A single glutamate stands out on the patch studied here: it is the only acidic side chain among greasy, aromatic and positively charged neighbors. The patch belongs to a bacterial WGR domain-containing protein, and the binder is a nanobody, which reaches its target mainly through three loops, CDR1, CDR2 and CDR3. What should those loops offer such a surface? Every structure and every outcome below is computed, not measured, so read them as predictions and not as laboratory results.

Target sequence: MDKISFTKIDESRNIKRFYILYPVYDTLLDGVCAVVSEYGRIGKTRRTFIKLFSDRKSAVRYYNHCISKRLNHGYSKH

Starting nanobody, the first parent sequence: EVQLVESGGGVVQPGGSLRLSCVASRIGSRLVLVAWYRQTPGNQRDWLATIFFNGLTKYADSVKGRFTVSRDNAKNTVYLQMNSLRPEDTALYYCRDEVKGYWGQGTLVTVSS

Backbone model:
Amino acid sequence: MDKISFTKIDESRNIKRFYILYPVYDTLLDGVCAVVSEYGRIGKTRRTFIKLFSDRKSAVRYYNHCISKRLNHGYSKH
Amino acid sequence: EVQLVESGGGVVQPGGSLRLSCVASRIGSRLVLVAWYRQTPGNQRDWLATIFFNGLTKYADSVKGRFTVSRDNAKNTVYLQMNSLRPEDTALYYCRDEVKGYWGQGTLVTVSS
């Protein structure tokens, strides 16, 4: 499970976005896991999103979903 | 590019107190899970305390009761309050973003009479 960076650039539509997905983090709090992402407009904005899960299996499913969603929406994986 | 910056180190007498700060240098980078470590020459970095974005904390037995980690989310800053300092606490103190794996440059704490 890796840190993954994505970009979506379409100059004709003024799209310059990034999305960074961090590996599932085990908090060691009763099996609670975190999935963290950072995203925004390249060189302009940056936001951090954190989602908690009650078990690792659910967190891994969400991590994989985040990858698929970016690829389906025209992001390039790096 | 430096992702974290520690500050607040200095020279203090035994029994004294210091408050260290850890800030993210990149705008929009939120501190999610921050740990404090310290290092003496010739030794590995020792874990001291961790704070989660929701305020939950954990401490090493060696500092429990003397050190308190806290956070101010509005300032995107994590603090380490060190009380009842001893000469054995003399070290270079680092913060680390445990999710992203970034280290700060360290801030020196010297406890001596």

The glutamate is Glu38 of the target, on a strand. Strand residues Tyr22, Val36, Arg46, Thr48, Ile50 and Leu52 share the patch, with Tyr25, Thr27, Leu28 and Leu29 in loops. The model settles on no reliable placement for the starting nanobody, so the early rounds have few contacts to reason from.

Round 1: L56T and K100T

Q: What if two binder residues become threonine together, Leu56 in CDR2 and Lys100 in CDR3?

A: With L56T and K100T, the nanobody is predicted to bind worse, and the parent sequence stays. Neither version has a trustworthy placement, so no contact explains the drop. The pair gives up a greasy side chain and a positive charge; either loss may matter, and this round cannot separate them.

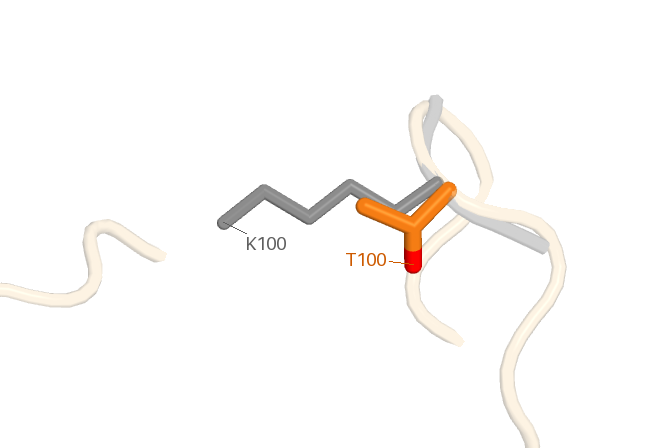
The edit K100T, with the old side chain gray and the new one orange; target residues would be blue, but none is close enough to be drawn. In every panel, a dashed line is a polar contact in that particular model; the text goes by what most predictions agree on, which may be fewer bonds.

Round 2: F52H

Q: Phe52 sits in CDR2. How does histidine, a smaller and more polar ring, do in its place?

A: Computed binding goes down with F52H, so the parent sequence is kept. The position of residue 52 is uncertain before and after the edit, and the contacts offer no reason.

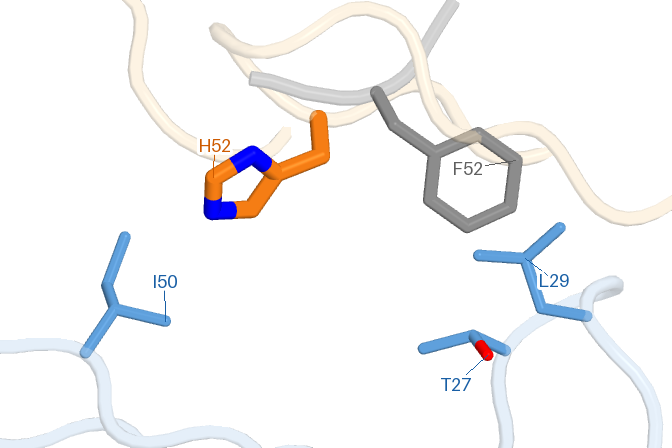
The edit F52H, drawn with target residues Thr27, Leu29 and Ile50.

Round 3: K58T

Q: Lys58 lies near the end of CDR2. Can a short, uncharged threonine replace it?

A: K58T is predicted to bind worse, and the parent sequence carries on. No dependable contact is seen for either residue. Threonine is shorter and has no charge, so lost reach or lost charge may be the cause, though the model does not show which.

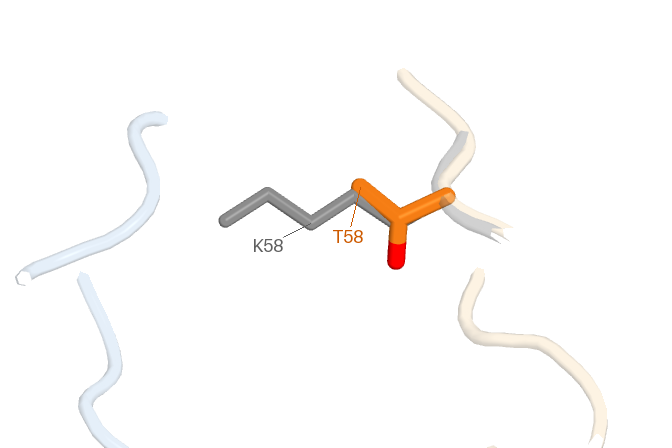
The edit K58T, with the old binder laid onto the new pose; no target residue is close enough to be drawn.

Round 4: R26Q

Q: Arg26 opens CDR1. What follows when glutamine removes its positive charge?

A: With R26Q, computed binding stays about level, and the parent sequence is retained. Gln26 rests against the target's Arg46, whereas the old arginine has no reliable placement to compare. Perhaps the charge counts for little here, since the nearby target residue is itself positive.

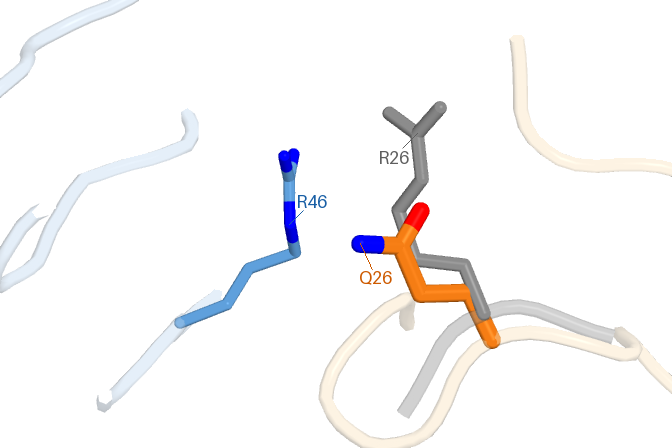
The edit R26Q, drawn with target residue Arg46.

Round 5: F53E

Q: Beside residue 52 in CDR2 sits Phe53. What does a negatively charged glutamate do there?

A: F53E is predicted to bind worse; the parent sequence does not change. The interface is unresolved on both sides of the comparison. The edit removes a large aromatic side chain, which may be what this spot misses.

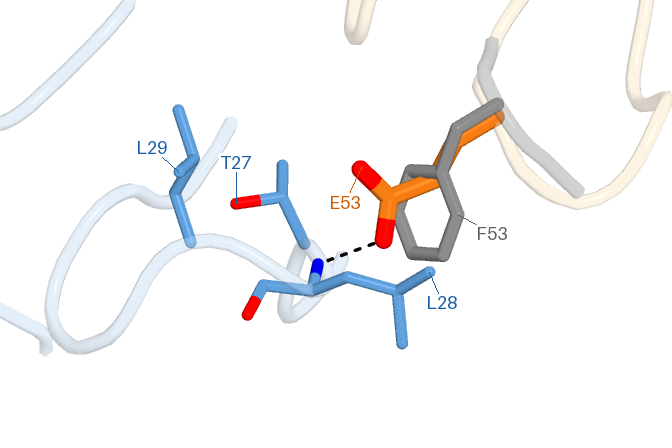
The edit F53E, with the old binder laid onto the new pose and target residues Thr27, Leu28 and Leu29.

Round 6: G28Q and F53I

Q: Now two loops change at once: Gly28 in CDR1 becomes glutamine and Phe53 in CDR2 becomes isoleucine. What is the result?

A: Together, G28Q and F53I send computed binding down, and the parent sequence remains. Neither residue can be placed with confidence. Isoleucine is greasy but not aromatic, so the loss of the ring may again contribute, yet the glutamine could equally be at fault.

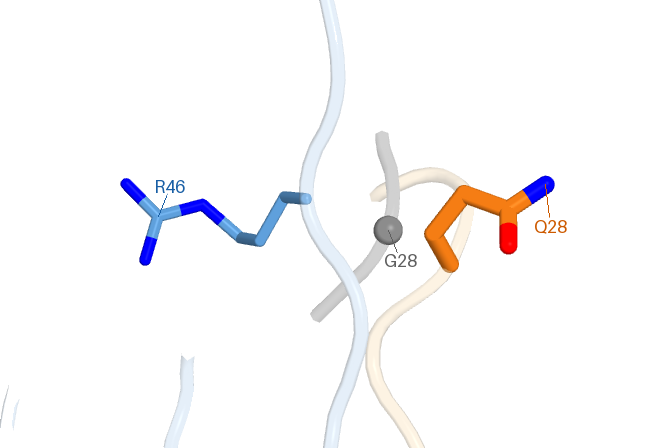
The edit G28Q, drawn with target residue Arg46.

Round 7: F52W

Q: Back at CDR2 residue 52, what if phenylalanine gives way to tryptophan, a larger aromatic?

A: The nanobody with F52W is predicted to bind worse, leaving the parent sequence in place. The model commits to no contact for either ring, so the cause stays open.

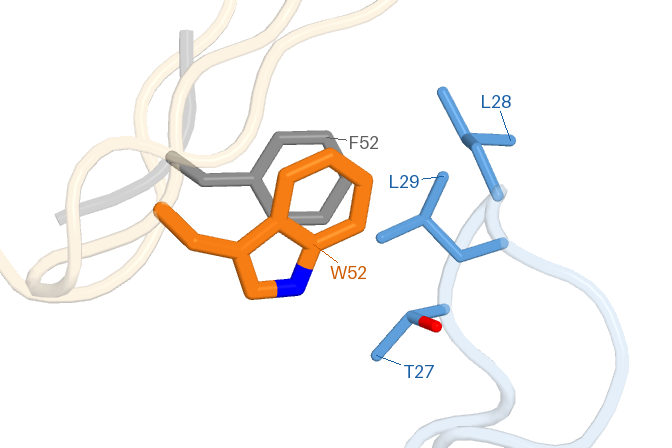
The edit F52W, drawn with target residues Thr27, Leu28 and Leu29.

Round 8: K58N and V99A

Q: Lys58 in CDR2 becomes asparagine while Val99 in CDR3 becomes alanine. How does the pair fare?

A: K58N and V99A together are predicted to bind worse, and the parent sequence is kept. With no settled placement, there are no contacts to compare. Both new side chains are smaller than the old ones, so lost surface is a fair guess, but the edits cannot be told apart.

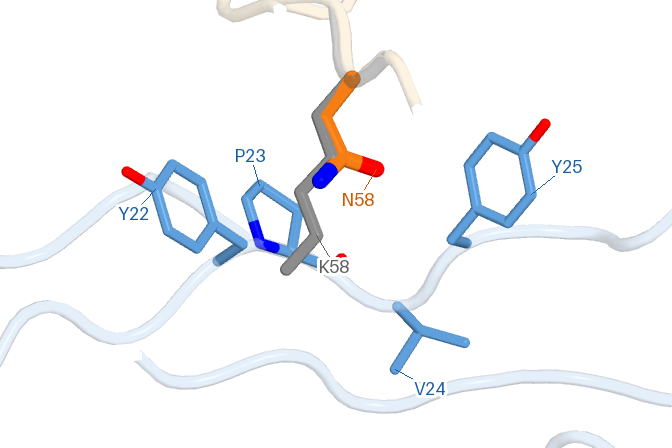
The edit K58N, with the old binder laid onto the new pose and target residues Tyr22, Pro23, Val24 and Tyr25.

Round 9: K100N

Q: What if Lys100 in CDR3 changes alone, to the polar but neutral asparagine?

A: Computed binding goes down with K100N, and the parent sequence stands. Contacts are again unresolved. This time the position is tested by itself, and the missing positive charge is a plausible reason.

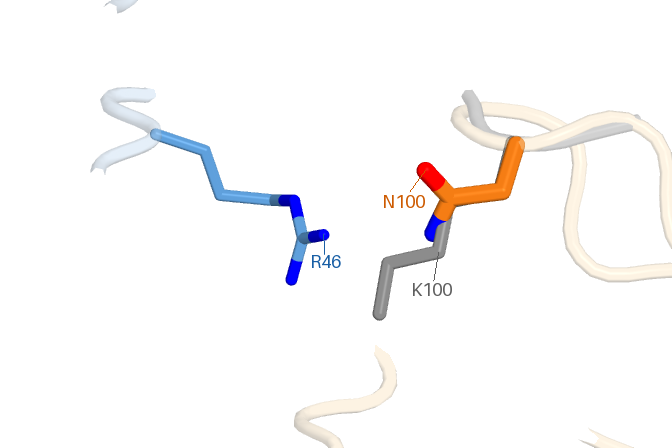
The edit K100N, drawn with target residue Arg46.

Round 10: R30F and F52D

Q: Arg30 in CDR1 becomes phenylalanine, and Phe52 in CDR2 becomes aspartate. What does this exchange of charge and ring do?

A: R30F and F52D together are predicted to bind far better, and they become part of the new parent sequence. The old residues have no reliable placement; now Phe30 lies against Thr48 and Ile50 of the target, and Asp52 against Leu28. A greasy ring next to Ile50 is a sensible match, but the credit belongs to the pair.

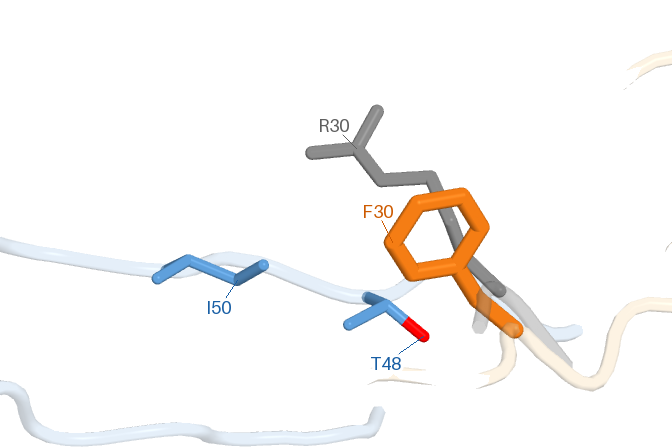
The edit R30F, drawn with target residues Thr48 and Ile50.

Round 11: G101E

Q: Gly101 has no side chain and sits late in CDR3. What does glutamate bring?

A: G101E is predicted to bind better, and it joins the parent sequence. Neither Gly101 nor Glu101 holds a steady contact with the target, so any help is probably indirect. Elsewhere, the binder's Asp52 gains hydrogen bonds to Tyr25 and to the backbone of Leu28, and its Lys100 gains one to Thr48, while its Thr50 leaves Leu28.

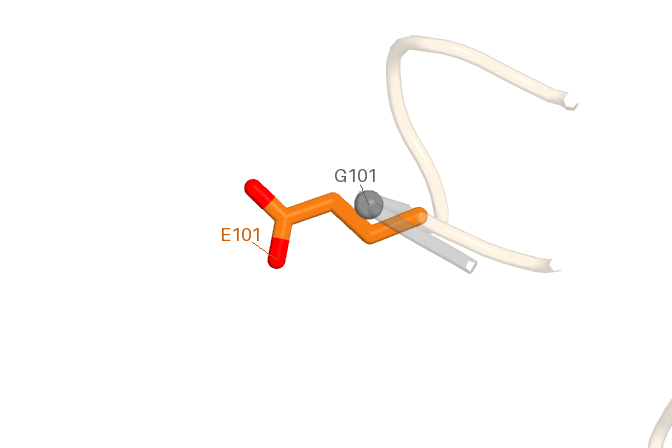
The edit G101E; no target residue is close enough to be drawn.

Round 12: V32N and K100F

Q: Val32 in CDR1 becomes asparagine and Lys100 in CDR3 becomes phenylalanine. Does the interface tolerate both?

A: With V32N and K100F, computed binding goes far down, so the parent sequence is unchanged. There, Val32 nestles against Tyr25 and Val36, while Lys100 touches Tyr22, pairs its charge with Glu38 and hydrogen-bonds to Thr48. After the edits, neither position has a reliable placement. Losing the partner for Glu38 is a likely factor, but the asparagine may share the blame.

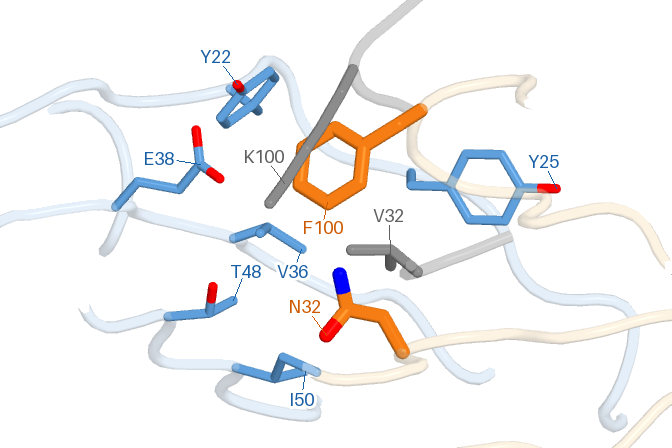
The edits V32N and K100F, drawn with target residues Tyr22, Tyr25, Val36, Glu38, Thr48 and Ile50.

Round 13: V99L

Q: Val99 is in CDR3, next to Lys100. What does one step up in size, to leucine, do?

A: V99L is predicted to bind worse, and the parent sequence holds. Leu99 keeps the same neighbors as Val99: Tyr22, Tyr25 and Val36. But Lys100 loses its hydrogen bond to Thr48, even as Thr50 of the binder returns to Leu28. The extra bulk may disturb the neighboring lysine.

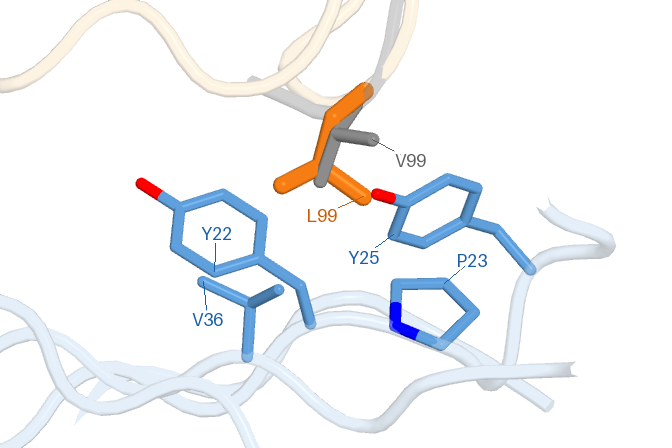
The edit V99L, drawn with target residues Tyr22, Pro23, Tyr25 and Val36.

Round 14: F30H

Q: Can histidine, a more polar ring, stand in for Phe30 in CDR1?

A: With F30H, computed binding is about the same, and the parent sequence is not replaced. Phe30 covers Thr48 and Ile50; His30 keeps to Thr48, adds a hydrogen bond to it from its own backbone, and leaves Ile50. Asp52 also reaches Thr27, while Arg26 loses Arg46. Gains and losses seem to offset each other.

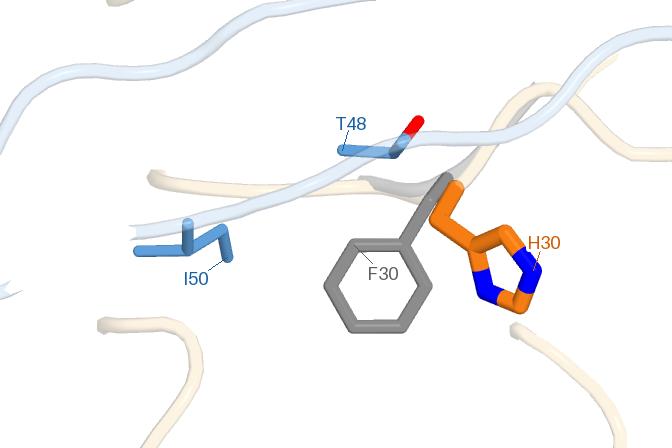
The edit F30H, drawn with target residues Thr48 and Ile50.

Round 15: G28Y and K58I

Q: Gly28 in CDR1 becomes the bulky tyrosine, and Lys58 in CDR2 becomes isoleucine. What happens?

A: G28Y and K58I are together predicted to bind far worse, so the parent sequence stays. Before the edits, Gly28 only grazes Arg46 and Lys58 lies along Leu28; afterwards the model can place neither residue securely. The bulk at 28 or the loss of the long lysine could be responsible.

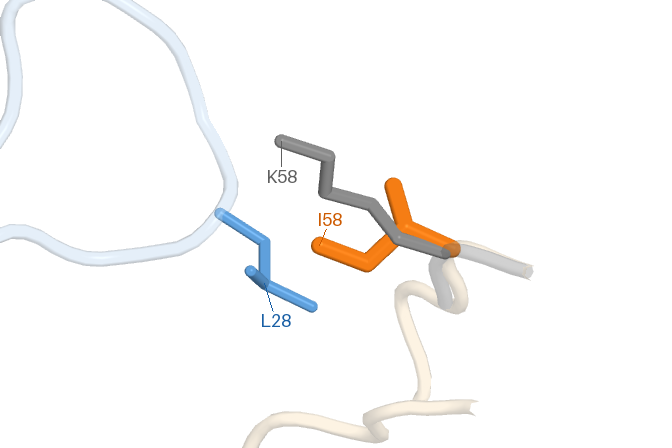
The edit K58I, with the variant laid onto the earlier design's pose and target residue Leu28.

Round 16: K100Y

Q: Lys100 in CDR3 changes alone again, now to tyrosine. Can an aromatic ring with a hydroxyl do its work?

A: Computed binding goes far down with K100Y, and the parent sequence is kept. The lysine's contact with Tyr22, salt bridge to Glu38 and hydrogen bond to Thr48 give way to an unsettled interface. Tyrosine carries no positive charge to pair with Glu38, which probably accounts for much of the loss.

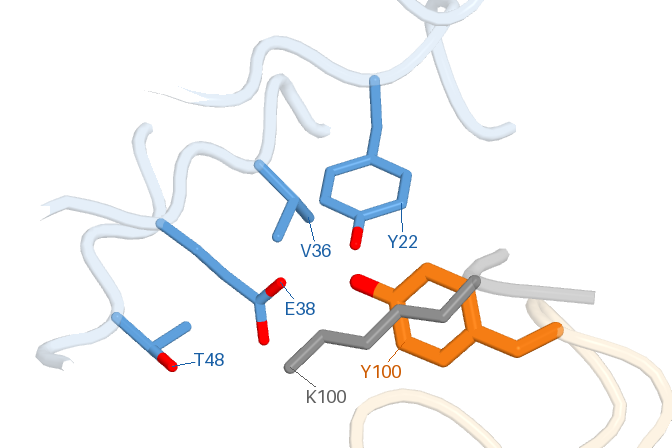
The edit K100Y, drawn with target residues Tyr22, Val36, Glu38 and Thr48.

Round 17: K100R

Q: What if Lys100 becomes arginine, which is also positively charged?

A: K100R is predicted to bind better and enters the parent sequence. Arg100 keeps the contact with Tyr22, the salt bridge to Glu38 and the hydrogen bond to Thr48. In CDR1, the backbones of Gly28 and Phe30 gain hydrogen bonds to Thr48, and Ser29 gains one to Glu38, though Leu33 leaves Leu28. Keeping the charge seems essential; the new CDR1 bonds may supply the improvement.

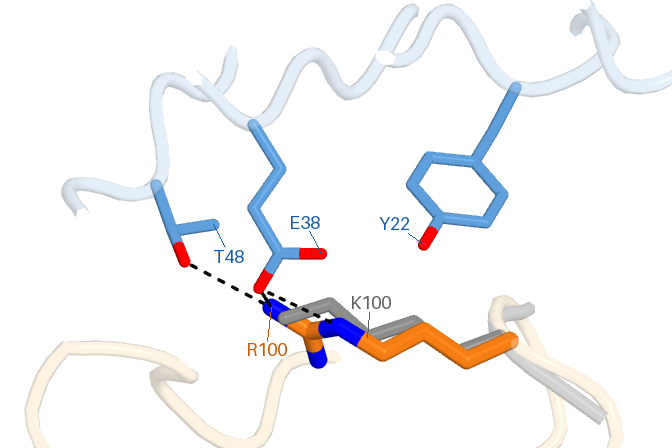
The edit K100R, drawn with target residues Tyr22, Glu38 and Thr48.

Round 18: G28L and S29A

Q: Two CDR1 neighbors turn greasy: Gly28 becomes leucine and Ser29 becomes alanine. Does that help?

A: G28L and S29A together are predicted to bind worse, and the parent sequence stays as it is. Leu28 of the binder settles on Arg46, but the backbone bonds from residues 28 and 30 to Thr48 disappear. Ala29, with no hydroxyl, loses the hydrogen bond to Glu38. Those lost polar contacts probably outweigh the added grease.

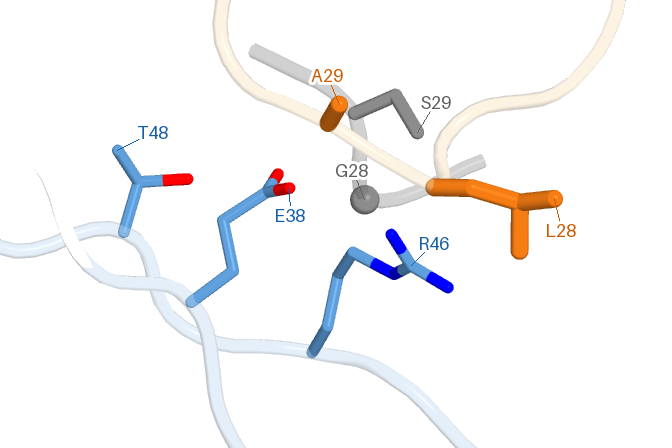
The edits G28L and S29A, with the old binder laid onto the new pose and target residues Glu38, Arg46 and Thr48.

The best design overall is the parent sequence from round 17, carrying R30F, F52D, G101E and K100R. It is predicted to bind far better than the starting nanobody, and its modelled placement is now a confident one.

Final sequence: EVQLVESGGGVVQPGGSLRLSCVASRIGSFLVLVAWYRQTPGNQRDWLATIDFNGLTKYADSVKGRFTVSRDNAKNTVYLQMNSLRPEDTALYYCRDEVREYWGQGTLVTVSS

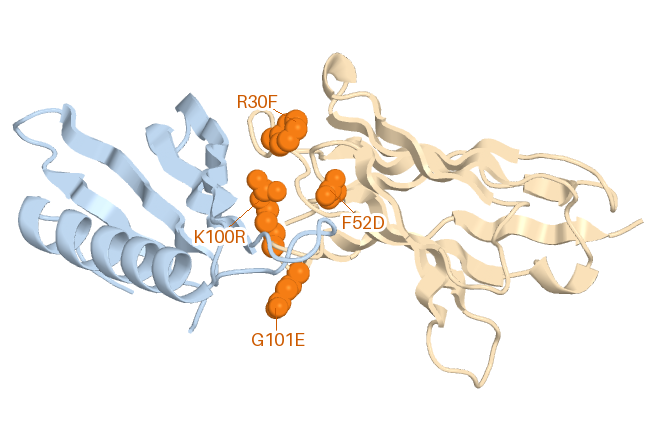
The whole final complex, target pale blue and binder pale orange, with the side chains that differ from the start as orange spheres.

What this target wants from a binder

Q: Which features do the predictions favor?

A: Above all, a positive side chain at CDR3 position 100 to meet Glu38. Arginine does better than lysine, and every uncharged replacement tried there fares worse, though two of them came with other edits. Beside it, valine at 99 suits Tyr22, Tyr25 and Val36; leucine is worse, and so is alanine, tested only alongside K58N.

In CDR1, the predictions favor a ring at 30 over Thr48, with phenylalanine and histidine about equal. They also favor greasy Val32 against Tyr25, Val36 and Ile50, and the small pair Gly28 and Ser29, whose hydrogen bonds reach Thr48 and Glu38. Larger residues at 28 always lose, but never in a single-edit test. Position 26 tolerates glutamine.

In CDR2, aromatic Phe53 covers Ile50 and Leu52, while Leu56 and the long Lys58 lie on Leu28. Aspartate at 52 also sits by Leu28, but its benefit is known only together with R30F. Glu101 helps without a steady contact of its own.

What to avoid, then, is leaving Glu38 without a positive partner, shortening Lys58, or trading Phe53 for a side chain without a ring.